# A nanobody against trafficking protein particle complex subunit 2-like protein

The target was trafficking protein particle complex subunit 2-like protein from Rhabditomorpha.

Target sequence: MLGVVGFFIYAKENSRLFDSVNPRYAQQLLEIEMFTFCSLDIVDEKSTKASEMFLGQLYNDQKWRSFGYITNTGVRMILVLDATSAASLKDQEIRLIFKRFHGHYCNTISNPFYEIGTPMQSKWLDEGINDLYSISE

Starting nanobody, numbered sequentially along the chain: QVKLEESGGGLVQAGRSLRLSCAASEHTWNAPFLGWFRQAPGKERESVAVISTSNDRTSYADSVKGRFTISRDNAKKTLYLQMNSLKPEDTAVYYCAAFDLRTKEWSSWGQGTQVTVSS

Structure prediction before any mutation:
């Protein structure tokens, strides 16, 4: 069973574009925010040496592990998993999750009424992450 | 210089209120999270309330939810803890702290301010 904690998208200047936290973790929102902030701090370090958009693991503690993805335009995506699920998944599986959500991001920014760099309201992102949460239950 | 400075503690009767203040330097004020912690005699320091400086989202320990409110005044660079309906178990030294992203730990601890709640 896949324990997905949340999924987050940030602009290259680290402003928030999208965040979703699995309702199972609703009582830990600020702790998750702190964890993702620590994760985001690591993206720049890893991206300077990266040969691909998938950055691998960013940050971990006893409860959670985060994985990163950076687009050619500098948009940062962070997936947070519980530690058990993170240990059981292969990198290829995590890459596929990021590729799917990168596609949803692209569909969202293709809307001519969307203002690039602003917070997103995206049916594709919402439905995609909610499907992922349903699988993890 | 980089430390936070707590004030406002004292002796107070159960059921009453008290407001703590935490003065911050400009550098410490720019931390991504600020928080209040407490340590009772013989116990480990525990988190009481935390606030995100980017969006003012807050988190509270279960034992203080509904009674305590964390807030901040950006112009004064001051963090507050409003403590209502105080109980004897709230007796502790209260500390404020700032989250240090480089170390990923709470830091800039002050000397603390004693809060004593009599029954």
């Amino acid at each position: 069973m896949l324990g997905v904690v949340g999924f987050f998208i940030y602009a290259k200047e680290n402003s928030r574009l999208f965040d979703s936290v699995n309702p199972r973790y609703a009582q830990q929102l600020l702790e998750i925010e702190m964890f993702t902030f620590c994760s985001l701090d690591i993206v720049d370090e890893k991206s300077t040496k990266a040969s691909e958009m998938f950055l691998g693991q960013l940050y971990n503690d006893q409860k959670w592990r985060s994985f990163g993805y950076i687009t050619n335009t500098g948009v940062r995506m962070i997936l947070v998993l519980d530690a058990t699920s993170a240990a059981s998944l292969k990198d290829q599986e995590i890459r596929l999750i990021f590729k799917r959500f990168h596609g949803h991001y692209c569909n969202t920014i293709s809307n001519p009424f969307y203002e690039i760099g602003t917070p997103m309201q995206s049916k594709w992102l919402d439905e995609g992450i909610n499907d992922l949460y349903s699988i993890s239950e | 210089q980089v430390k936070l400075e707590e004030s406002g503690g004292g002796l107070v009767q159960a059921g009453r209120s008290l407001r703590l203040s935490c003065a911050a330097s400009e550098h410490t004020w720019n931390a991504p999270f600020l928080g209040w912690f407490r340590q009772a005699p013989g116990k480990e320091r525990e988190s009481v309330a935390v606030i995100s400086t980017s969006n003012d989202r807050t988190s509270y320990a279960d034992s203080v939810k509904g009674r305590f409110t964390i807030s901040r005044d950006n112009a004064k660079k001051t963090l507050y803890l409003q403590m209502n309906s105080l109980k004897p178990e709230d007796t502790a030294v209260y500390y404020c702290a700032a989250f240090d992203l480089r170390t990923k730990e709470w830091s800039s601890w002050g000397q603390g301010t004693q809060v004593t709640v009599s029954s």

All structures and outcomes here came from computation, and none was measured in an experiment.

## CDR3, CDR2 and the helical face

Step 1 tried K104W in the binder's CDR3. The lysine lay against target C38, I42 and Y59 and formed a salt bridge with D41. The substitution was predicted to impair binding severely, so the starting design remained the parent sequence. The variant could not be placed reliably on the target. Tryptophan probably cost the charge pairing and was too bulky for a space that suited a slender, flexible chain.

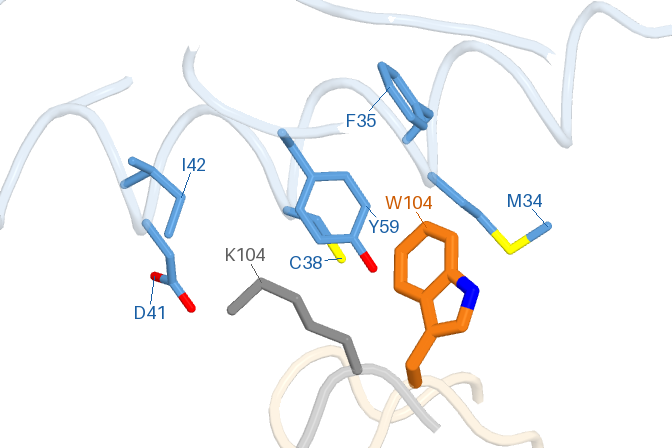
K104W near target C38, D41, I42 and Y59, with the old side chain gray, the new one orange and target residues blue. Here and below, any dashes link polar atoms that lie close in one sampled model; the discussion ignores those that don't recur across predictions.

Step 2 paired S52P/F99H. In CDR2, S52 hydrogen-bonded to target E33, while F99 in CDR3 rested on target M34 and C38. This pair was predicted to be very harmful, and no trustworthy complex emerged. Proline has no hydroxyl to offer E33, and histidine is more polar than phenylalanine, so either could have been responsible.

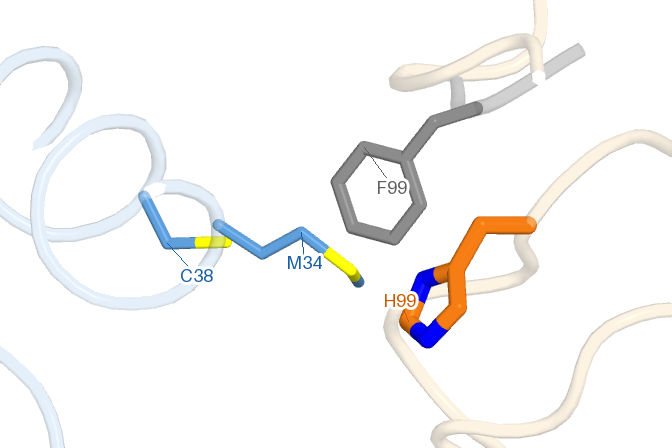
F99H beside target M34 and C38.

Step 3 combined I51W/R57V/K104W. I51 only grazed target L30, but its CDR2 neighbor R57 lay along target L29 and L30 and paired with E33. K104 held its salt bridge to target D41. The combination was predicted to impair binding greatly and left the binder's placement uncertain. Two positive charges facing acidic residues had gone, though K104W had been damaging enough alone that the other substitutions could not be judged.

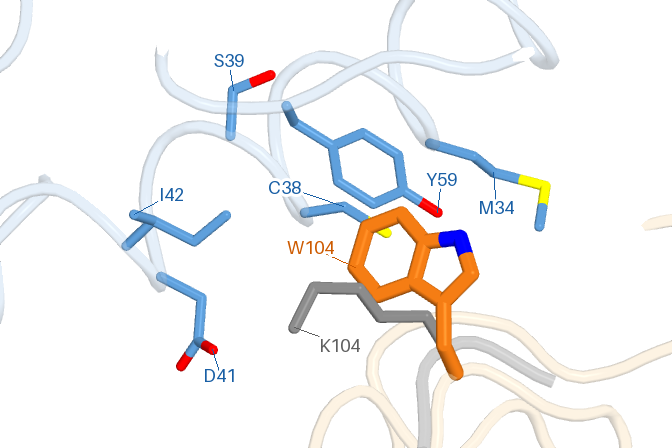
K104W near target C38, D41 and Y59, with the variant overlaid on the earlier design's pose.

In step 4 came N55L/L101V. N55 in CDR2 hydrogen-bonded to target E33, and L101 in CDR3 touched target F37, C38 and D41. Together they were predicted to improve binding, and the variant became the parent sequence. L55 now leaned on target R16 and E33, while V101 kept F37 and D41 but no longer reached C38. The binder's W106 lost its contact with target M34. Leucine against the hydrocarbon stem of R16 may have outweighed the lost hydrogen bond, but neither substitution was tested alone.

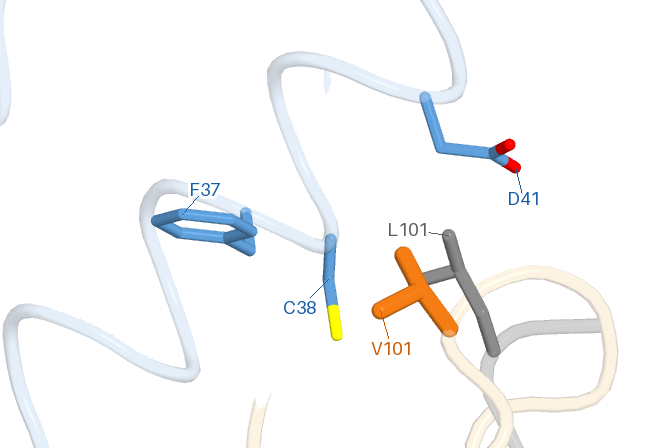
L101V beside target F37, C38 and D41.

Step 5 brought I51V/L55Y/F99K. I51 brushed target L30, L55 lay on R16 and E33, and F99 covered M34 and C38. The set was predicted to be strongly harmful and was dropped. V51 remained peripheral, and Y55 kept leucine's partners while adding a hydrogen bond to target D19. K99, however, made no lasting contact, and the binder's S54 lost a hydrogen bond to target E33. Uncovering the nonpolar M34 and C38 patch was a plausible cause.

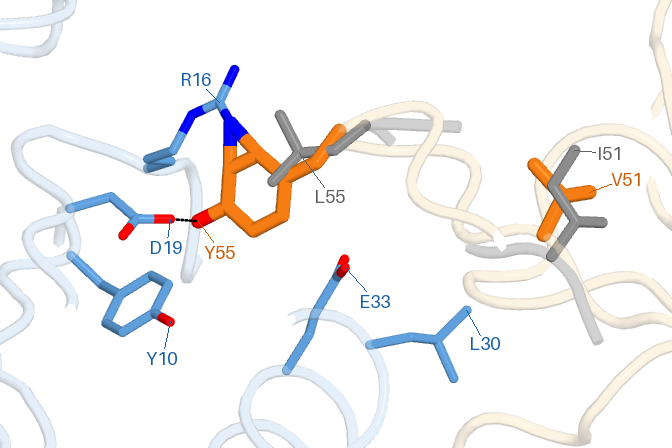
L55Y and I51V with target R16, D19, L30 and E33.

Step 6 tested S59R/V101L. The binder's S59 sat against target L30, and V101 against F37 and D41. These substitutions were predicted to impair binding, so the parent sequence stood. R59 gained a salt bridge to target E31, but the binder's R57 slipped off L30, and L101 traded D41 for C38. Both comparisons at position 101 had favored the design with valine, perhaps for its compactness, although a second substitution accompanied it each time.

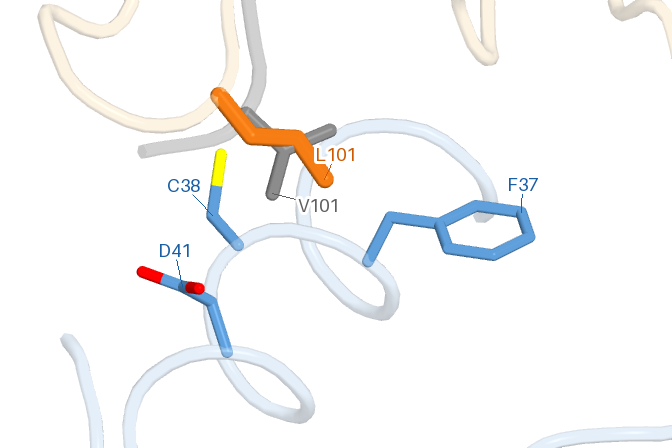
V101L beside target F37, C38 and D41.

## CDR2 and the region around R16 and E33

Step 7 made one substitution, S54E, at a CDR2 serine that hydrogen-bonded to target R16 and E33. It was predicted to be helpful and was carried forward. The glutamate formed a salt bridge with R16, which sits in a target loop. Giving this arginine an opposite charge was the likely source of the gain, and it apparently outweighed the loss of the serine's hydrogen bonds.

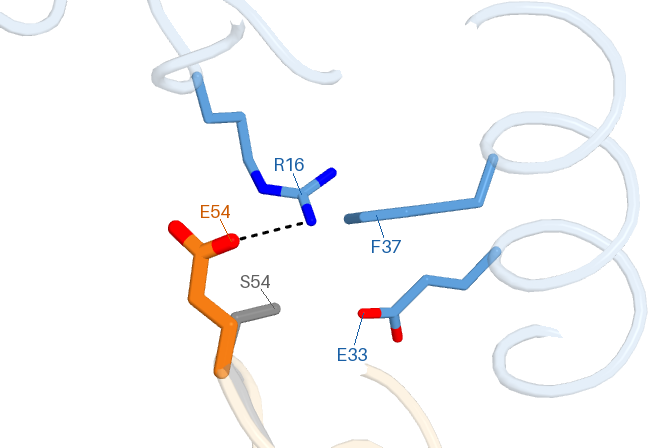
S54E with target R16, E33 and F37.

Step 8 introduced S59Y/R102V. In the parent sequence, S59 touched target L30 and hydrogen-bonded to E31, while R102 in CDR3 only skimmed target D41. The pair was predicted to impair binding badly. The new tyrosine spread over target L29, L30 and E33, and V102 had no stable partner. The binder's S52–E33 hydrogen bond and E54–R16 salt bridge to the target both disappeared, and its R57 came near the like-charged R16. The large ring may have pushed CDR2 out of register.

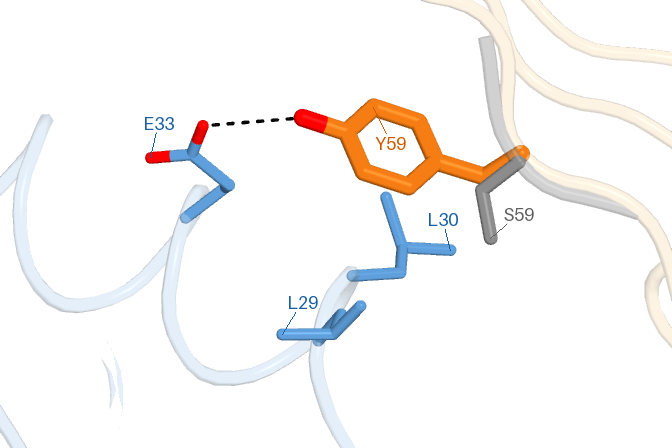
S59Y with target L29, L30 and E33, with the old binder overlaid on the new pose.

Step 9 placed three aliphatic residues, S52L/L55I/F99L. S52 had bonded to target E33, L55 had rested on R16 and E33, and F99 on M34 and C38. The result was predicted to be highly harmful, with no dependable binding geometry. Leucine could supply neither serine's hydroxyl nor phenylalanine's broad face, though the cost of each substitution remained unresolved.

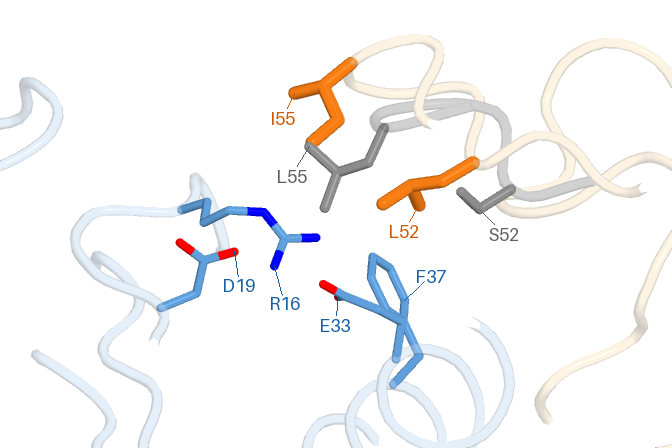
S52L and L55I near target R16, D19, E33 and F37.

Step 10 tried L55Q/S59V/K104H. L55 contacted target R16 and E33, S59 met L30 and E31, and K104 touched C38 and Y59 while pairing with D41. These changes were predicted to impair binding sharply. Q55 made only glancing contacts, and V59 kept target L30 without the hydrogen bond to E31. H104 hydrogen-bonded to target Y59 but lost the salt bridge, and the binder's E54 approached the like-charged target E33. Several small losses may have added up.

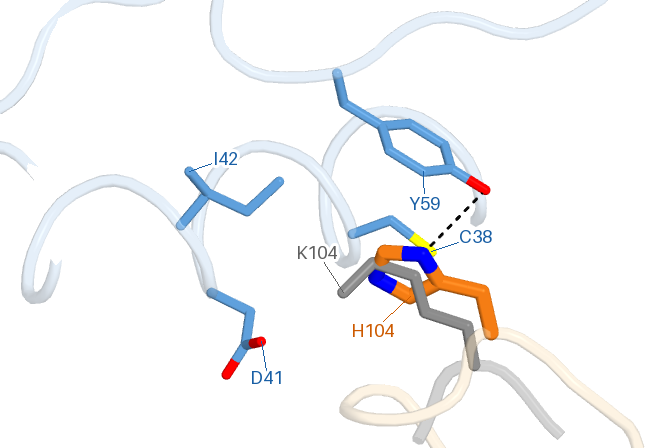
K104H with target C38, D41, I42 and Y59.

Step 11 joined F33Y/S52K/E54Q. F33 in CDR1 lay across target E33, M34 and F37, S52 bonded to E33, and E54 paired with R16. The trio was predicted to be very harmful and yielded no convincing complex. Glutamine removed the charge facing R16, while the added hydroxyl at 33 or the long lysine at 52 may have crowded the helix. All three replacements of S52 had given an uncertain pose, though always alongside other substitutions.

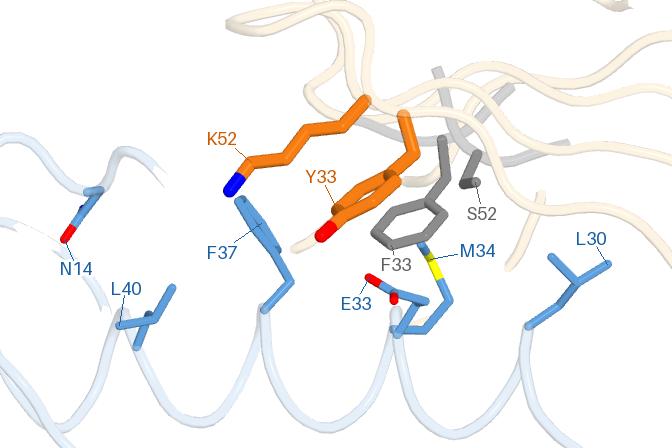
F33Y and S52K near target L30, E33, M34 and F37.

Step 12 isolated L55I, exchanging the leucine on target R16 and E33 for its isomer. This was predicted to impair binding, and leucine stayed. I55 touched E33 but not R16. The binder's R57 also lost a salt bridge it had acquired with target D19, and E54 drew near target E33. Shape evidently mattered, as isoleucine branches closer to the backbone and may have repositioned the loop.

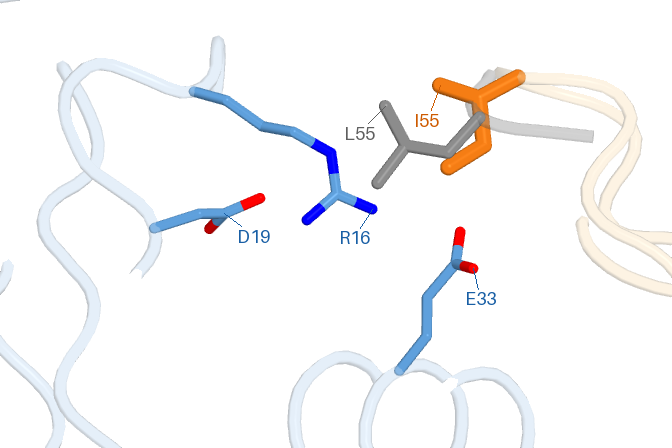
L55I with target R16, D19 and E33.

Step 13 applied E54R/L55G/E105T. E54 paired with target R16, L55 lay on R16 and E33, and E105 in CDR3 had no regular partner. The combination was predicted to do serious harm to binding. R54 now pressed against R16, positive against positive, while G55 and T105 made no sustained contact. The binder's D56 neared target E33, its R57 neared R16, and S52 lost its hydrogen bond. Repulsion and the missing leucine probably both contributed.

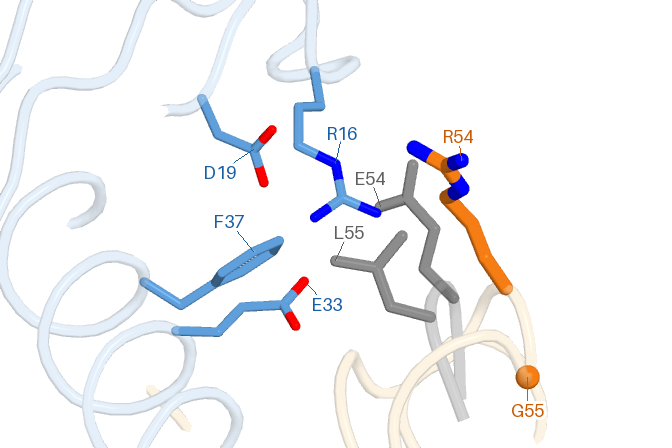
E54R and L55G with target R16, D19, E33 and F37.

Step 14 changed one residue, R57F. The arginine bridged to both target D19 and E33 while lying along L29 and L30. Its replacement was predicted to be severely harmful, and the binder no longer settled into a reliable pose. Phenylalanine might suit the two leucines, but it could not pair with either carboxylate. Arginine apparently served both needs, with a hydrocarbon stem and a charged tip.

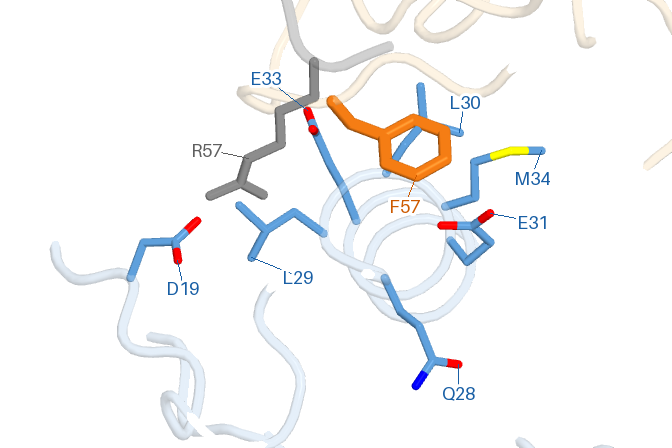
R57F near target D19, L29, L30 and E33, with the variant overlaid on the earlier design's pose.

## The margins of the CDR loops

Step 15 made A31L/D56G/T103L, one substitution in each CDR, all at residues without a consistent target contact. The set was predicted to improve binding and became the parent sequence. None of the new residues engaged the target steadily either, but the binder's R102 now lay against target D41 and formed a salt bridge with it. A shift in loop shape might have been responsible, though the contacts did not reveal how, or which substitution mattered.

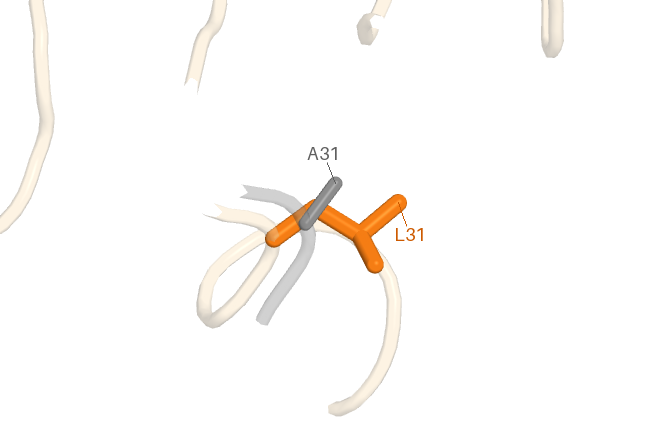
A31L, with no target residue close enough to be drawn.

## The interface as a whole

The best design overall came from step 15 and carried A31L/S54E/N55L/D56G/L101V/T103L. It was predicted to bind far better than the starting nanobody, and its interface was modelled with confidence.

Final sequence: QVKLEESGGGLVQAGRSLRLSCAASEHTWNLPFLGWFRQAPGKERESVAVISTELGRTSYADSVKGRFTISRDNAKKTLYLQMNSLKPEDTAVYYCAAFDVRLKEWSSWGQGTQVTVSS

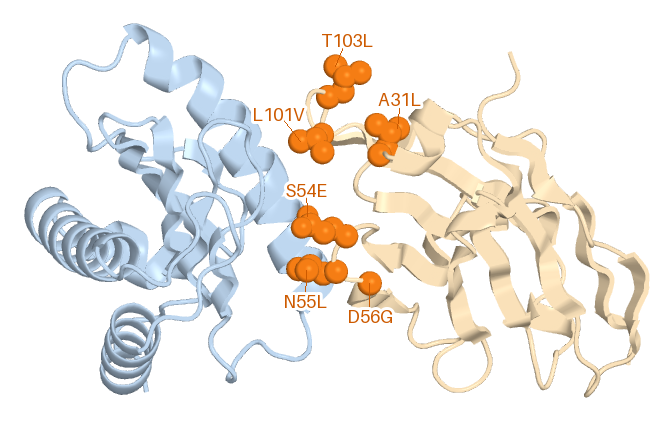
The whole final complex, with the target pale blue, the binder pale orange and side chains that differ from the start as orange spheres.

The predictions favored nonpolar cover for the target's helical face. Binder P32, F33 and V101 met target F37, while F33, F99 and W106 gathered on M34, with F99 also reaching C38. Binder V50 lay on target L30.

Around that center, they favored matched charges. The clearest cases were arginine at binder position 57, for target D19 and E33, and glutamate at 54, for R16, with leucine preferred over isoleucine beside it at 55. Near target D41, the favored designs kept K104 and R102. In the final model R102 held the salt bridge, and K104 lay on target C38 and Y59. Small serines at binder positions 52 and 59 supplied hydrogen bonds to target E33 and E31.

The predictions argued against aromatic replacements for R57 or K104. On weaker evidence from combined substitutions, they also disfavored a positive charge facing target R16, larger residues at binder position 52 or 59, and giving up F99. A new hydrogen bond or salt bridge was not enough when established contacts were lost along with it.